Tuning a minibinder against the putative mutator protein MutT4

The target is the putative mutator protein MutT4 from Lactobacillaceae: MATGYIGDIRRLVGHMPLILNTAGGILLNDKKQVLLNLRTDTHNWSLPGGYMEFGETFAQTCVREYKEDSGVDVEIVRPLKLFDEGIFTYPNGDKVQNVTQLFLVKKVGGGLLSAETDETIELDYFDFDQLPPLLNQQTEDMLAFAKDNV

The starting design is a 68-residue helical minibinder: MTEAERTQARIREILDEQLADPGLTGIQRLNFEQLREILEKATKMRDEEKLTRQARGLLAFVEEVAAQ

Backbone model:
Amino acid sequence: MATGYIGDIRRLVGHMPLILNTAGGILLNDKKQVLLNLRTDTHNWSLPGGYMEFGETFAQTCVREYKEDSGVDVEIVRPLKLFDEGIFTYPNGDKVQNVTQLFLVKKVGGGLLSAETDETIELDYFDFDQLPPLLNQQTEDMLAFAKDNV
Amino acid sequence: MTEAERTQARIREILDEQLADPGLTGIQRLNFEQLREILEKATKMRDEEKLTRQARGLLAFVEEVAAQ
């Protein structure tokens, strides 16, 4: 069962649809390829990021989730765009509308996780023109926006 | 036929078998349909090494889901 704020809400409301705030980050390597993570729960690729916890800003969420998903310590370079469209159905049937702040980030420490974790199977860099299967339409829209704005 | 192509064909066989099962629940159908979408999108990858890795991982995942 999920922990933290999201877990607490789900324990109270069951499978009721939720509107949740999330943050994700665009990290580029020297070849201008974007870092993505292969998710354990869905087996498709997403931007490192995740749900806001109670008391966090979007920037704090991005930095915390980036470390958790990738092992990388990042700093926010600048916000890119807020994405508020999209209803997603997770493998267990739960529906969520994600309000996502996308950031451009840069590495300031840490290093890519080399082994599977509870949340991430794999991390890799991809060309914007050669993206793998992505989590959802919002992720596709975020990467399309980033391609033209970073 | 490349390793990635053989592996993807096996994934498609498993998914076709599961989706043809009349006893499939709505949640199970959703999950297998989403995995089929992942398979179809993965065929567009052109980096052969990454494509092969993707196919191997997806097969293992599909086998795990089908066993539940």

The site is mostly strands and loops. Binder helix 2 reaches target T89, P91, N44, P133 and E140, the following loop meets Q130 and P132, and helix 3 lies against T42, H43, W45 and the strand carrying E122 to F126. All structures and outcomes here are computed predictions, untested by experiment. Each variant is built on and compared with the parent, the best design so far.

With K44T and M45W, the binder is a much weaker predicted hit than the parent. Binder K44, in helix 2, only grazes target Q130, while M45, in the loop, rests on target P132. The variant cannot be placed reliably. Tryptophan may be too bulky here, but either replacement could be responsible.

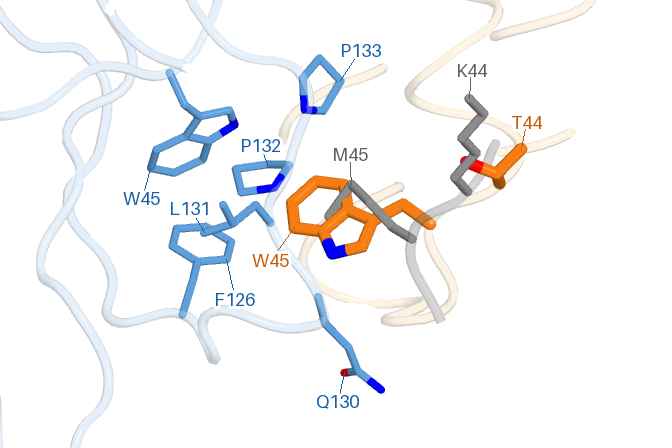
K44T and M45W near target Q130, P132 and P133, with old side chains gray, new ones orange and target residues blue. The close-ups each come from a single predicted structure, whose polar contacts are dashed; the description keeps to bonds found in a majority of the models.

The K41R and G57R variant shows poorer predicted binding. In the parent, K41 of helix 2 lies against target P133 and forms a salt bridge with E140, and the backbone of G57 in helix 3 hydrogen-bonds to target H43. The new pose is uncertain. Arginine keeps the charge at 41 but may crowd the close approach that glycine allows at 57.

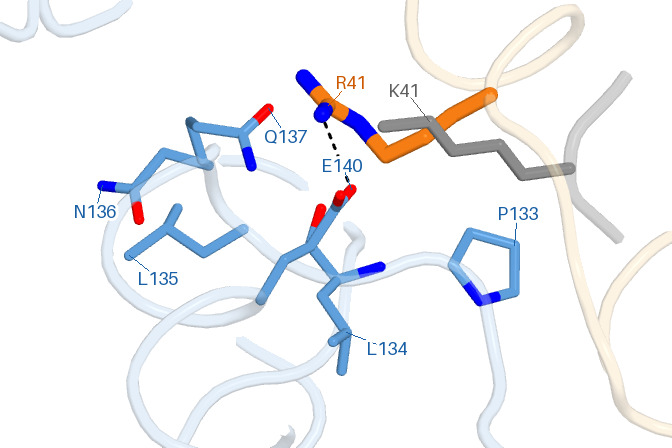
K41R near target P133 and E140.

The model says K50E with L58Y greatly weakens the interface. Both sit in helix 3. K50 pairs with target D124, hydrogen-bonds to the Y125 backbone and contacts F126, while L58 touches target H43 and hydrogen-bonds to it through the backbone. No dependable pose emerges. Glutamate could repel D124 and tyrosine adds bulk, but these effects are not separated.

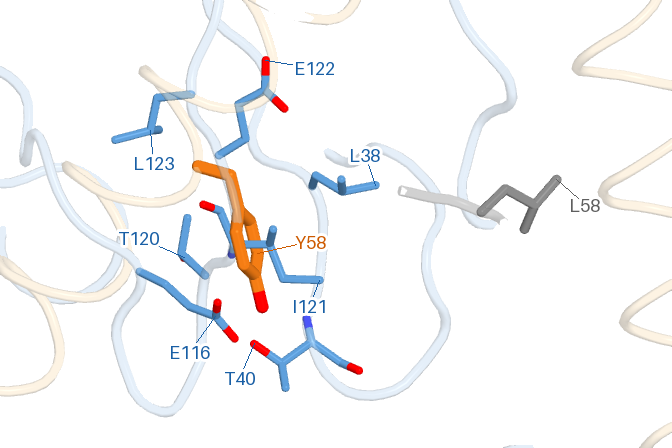
L58Y laid onto the parent's pose, near target L38, T40 and E122.

Carrying I27A and L58V, the binder is a far weaker predicted hit. I27 in helix 2 only brushes target P91 and N92, and L58 leans on H43. The variant's position is unresolved. Both side chains shrink, and valine suits helices less well than leucine, so packing or folding could suffer.

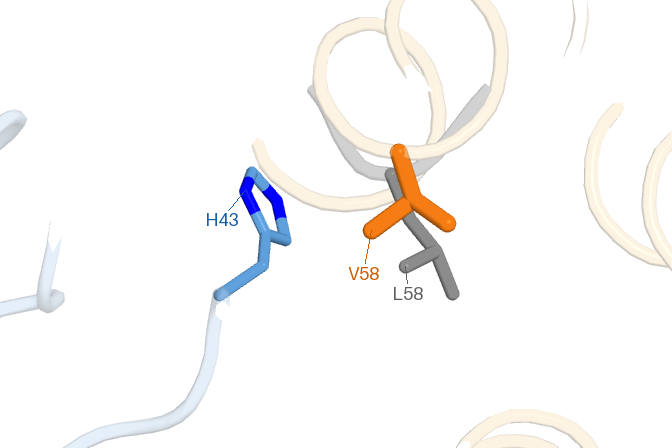
L58V laid onto the parent's pose, beside target H43.

The A60P variant shows much poorer predicted binding. A60, in helix 3, has no lasting target contact, and the variant has no trustworthy pose. Proline lacks a backbone NH and often bends helices, so it may shift neighbouring residues, though the contacts do not explain the result.

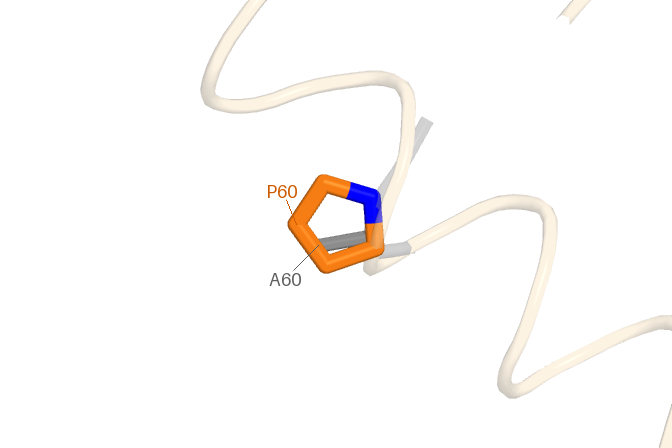
A60P, with no target residue close enough to draw.

R53S with F61M is predicted to weaken the interface sharply. On helix 3, R53 forms salt bridges with target E122 and D124, and F61 lies against target T42 and H43. The variant gives up both the charge and the aromatic ring and cannot be positioned with confidence. Either loss could matter.

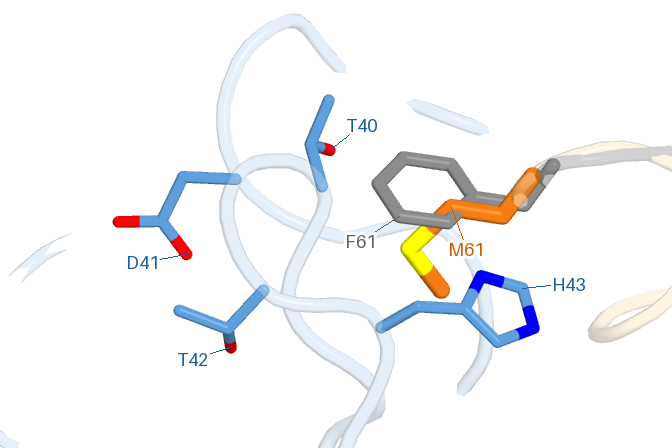
F61M laid onto the parent's pose, near target T42 and H43.

With K44N alone, the binder is a much weaker predicted hit. Its placement is doubtful, and the lysine's faint contact with target Q130 hardly accounts for that. Both threonine and asparagine remove a positive charge and favor helices less, so lysine may support the end of helix 2.

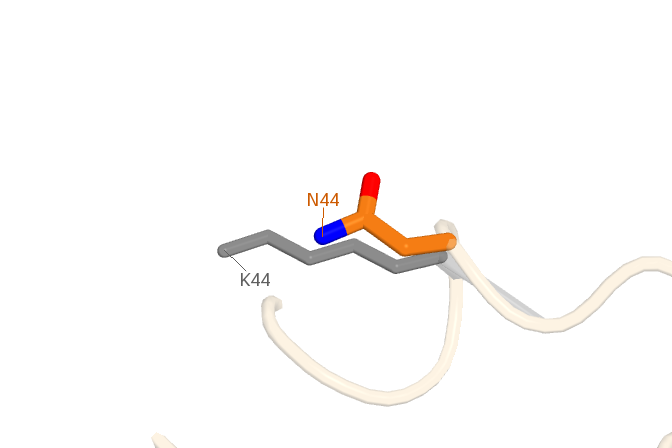
K44N, with no target residue close enough to draw.

The I38M variant shows far poorer predicted binding. I38 in helix 2 nestles against target N44 and P133, whereas the methionine variant finds no settled pose. Both residues are hydrophobic, which suggests that isoleucine's compact, branched shape matters.

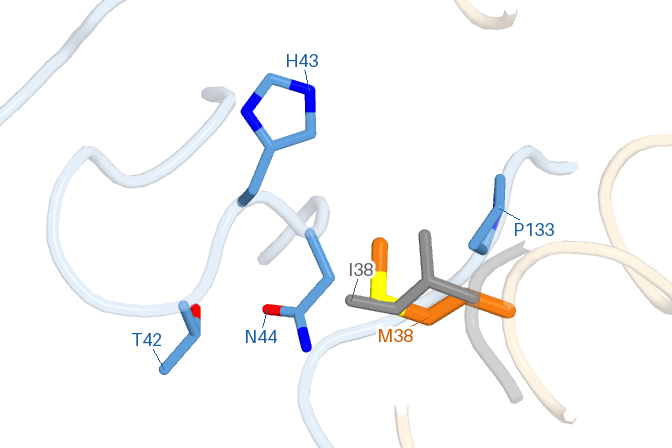
I38M near target H43, N44 and P133.

The model says Q18R with Q54F greatly strengthens the interface. Position 18, in helix 1, makes no stable target contact before or after. In helix 3, Q54 hydrogen-bonds to target W45, while F54 trades that bond for contact with L38, H43, W45 and P133. Target P133 also gains a contact with binder M45 and loses one with A42. Burying a ring in this largely nonpolar patch is the likely source of the gain, though neither replacement is tested alone. Both carry forward into the new parent.

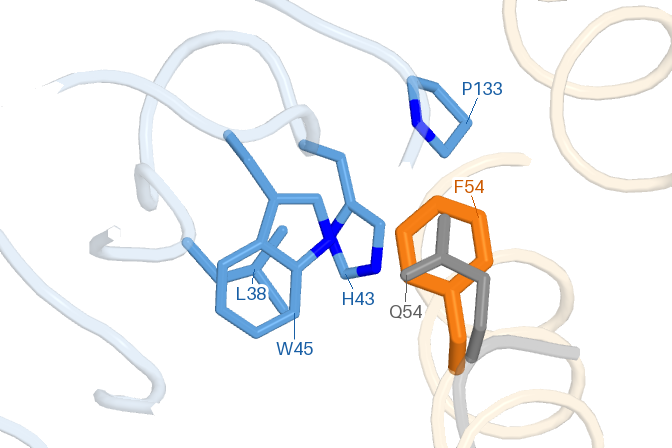
Q54F with target L38, H43, W45 and P133.

With A42L, the binder is a weaker predicted hit. Alanine and leucine alike only skim target P133 from helix 2, and binder R53 loses its close packing against target E122. The added bulk brings no new contact and may nudge the binder out of position.

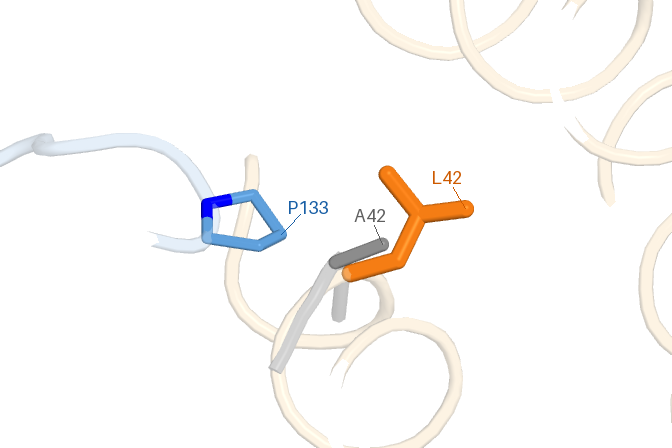
A42L beside target P133.

The I38F and R53E variant shows much poorer predicted binding. In the parent, I38 contacts target N44 and P133, and R53 pairs with E122 and D124. The new arrangement is uncertain. Phenylalanine, like methionine, may be the wrong shape at 38, and glutamate, like serine, forfeits the salt bridges at 53, but neither is isolated here.

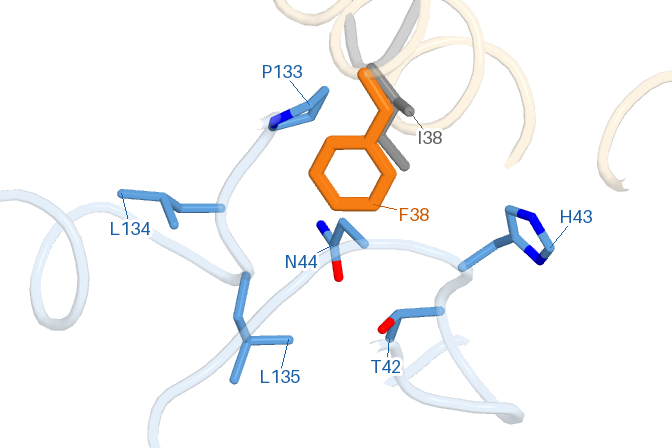
I38F laid onto the parent's pose, near target N44 and P133.

The model says A60P, now alongside R18 and F54, strengthens the interface. Position 60 still makes no sustained target contact. Elsewhere, the backbone of binder R46 regains a hydrogen bond to target Q130, K50 regains contact with F126, and F61 reaches D41. The same replacement fared far worse in the starting design, so its effect depends on background. Perhaps an adjustment of helix 3 helps only once F54 anchors it. P60 joins the parent.

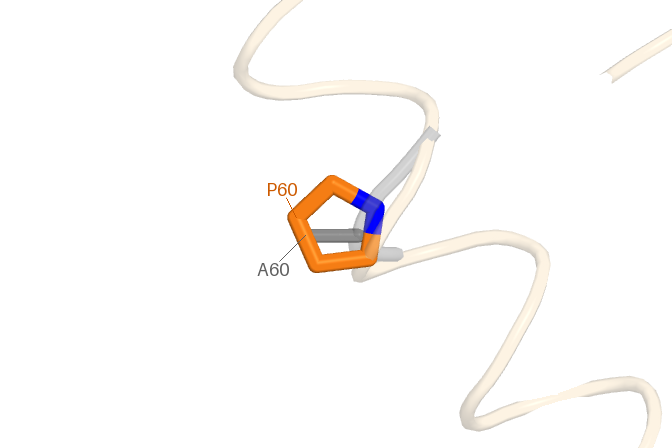
A60P, with no target residue near enough to appear.

With Q8M, the binder is a predicted hit comparable to the parent. Neither residue at this helix 1 position holds a target contact, which fits the neutral result. The parent keeps Q8.

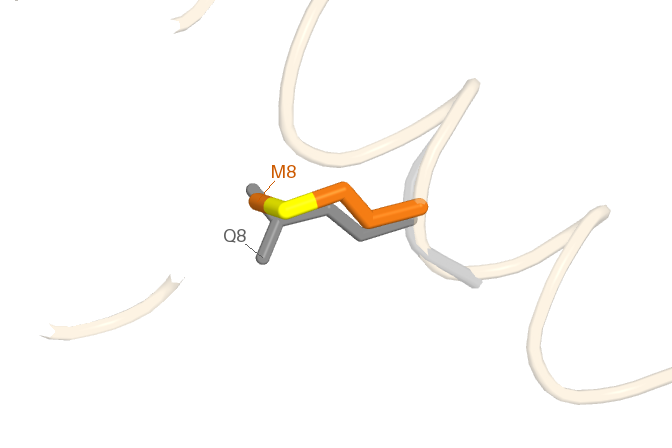
Q8M, with no target residue close enough to draw.

The N31L and F61L variant shows far poorer predicted binding. N31 in helix 2 touches target P91 and hydrogen-bonds to its backbone, and F61 covers target D41, T42 and H43. No reliable pose results. Leucine supplies neither the amide nor the ring, so either replacement could contribute.

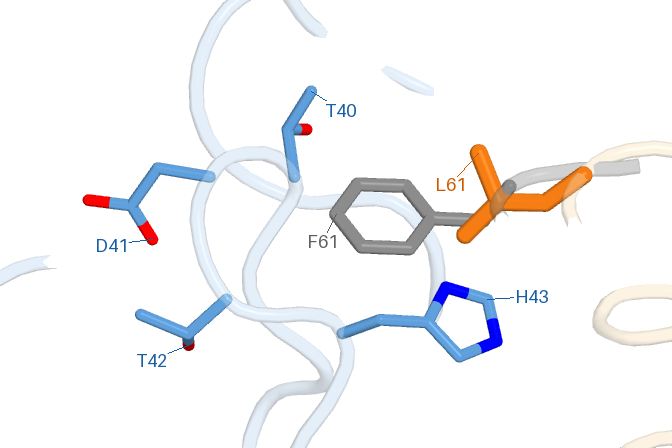
F61L near target D41, T42 and H43.

The model says N31Q leaves the interface about as strong as before. The longer glutamine loses the hydrogen bond and only brushes target P91, and binder K50 loses its packing against target D124. The bond to P91 therefore seems dispensable, but with no gain, N31 stays.

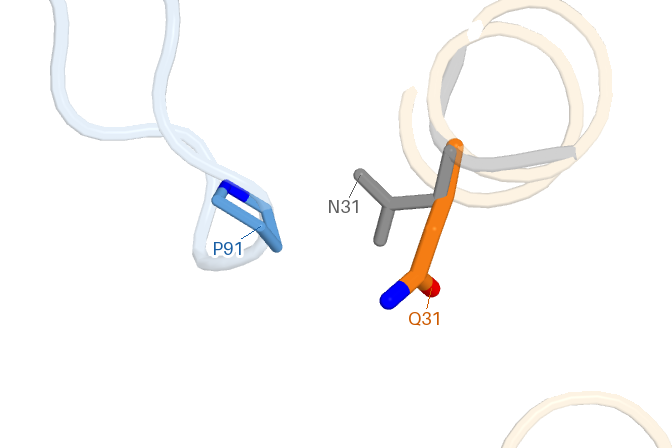
N31Q beside target P91.

With F61L alone, the binder is a much weaker predicted hit. Phenylalanine spans target D41, T42 and H43, while the leucine variant cannot be placed securely. This replacement is enough to explain the result of its pairing with N31L. Since the methionine-bearing variant also fared poorly, the broad, flat ring probably matters more than hydrophobicity alone.

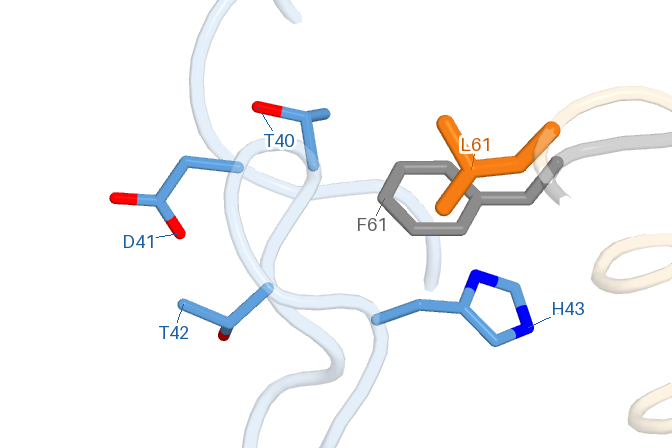
F61L with target T40, D41, T42 and H43.

The best design overall carries Q18R, Q54F and A60P. It is predicted to bind far better than the start, with a confidently modelled interface. Its sequence is: MTEAERTQARIREILDERLADPGLTGIQRLNFEQLREILEKATKMRDEEKLTRFARGLLPFVEEVAAQ

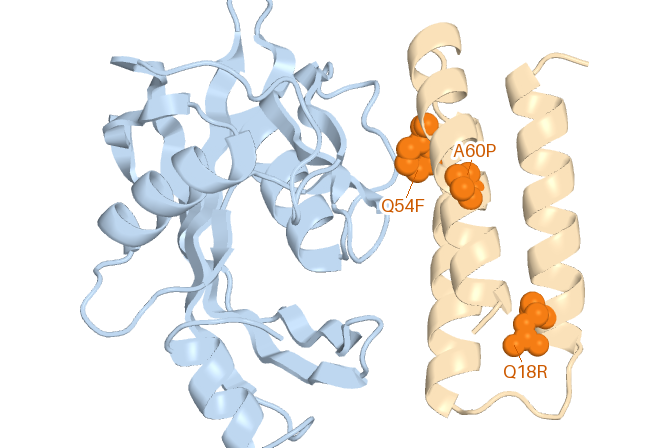
The final complex, with the target pale blue, the binder pale orange and side chains that differ from the start as orange spheres.

The predictions favor a binder that sets aromatic rings around target H43: F54 against L38, W45 and P133, and F61 against D41 and T42. They also favor branched I38 beside target N44 and P133, a small residue at 42 and lysine at 44. Positive side chains suit the target's acids, with K41 at E140, K50 at D124 and R53 at E122, although these positions were changed only in paired replacements, as were M45, G57 and L58. Binder positions 8 and 31 tolerate the single replacements tried. The predictions argue against losing the ring at 61, reshaping 38, enlarging 42 or reversing charges opposite the acidic strand, and they favor proline at 60 only in the background carrying R18 and F54.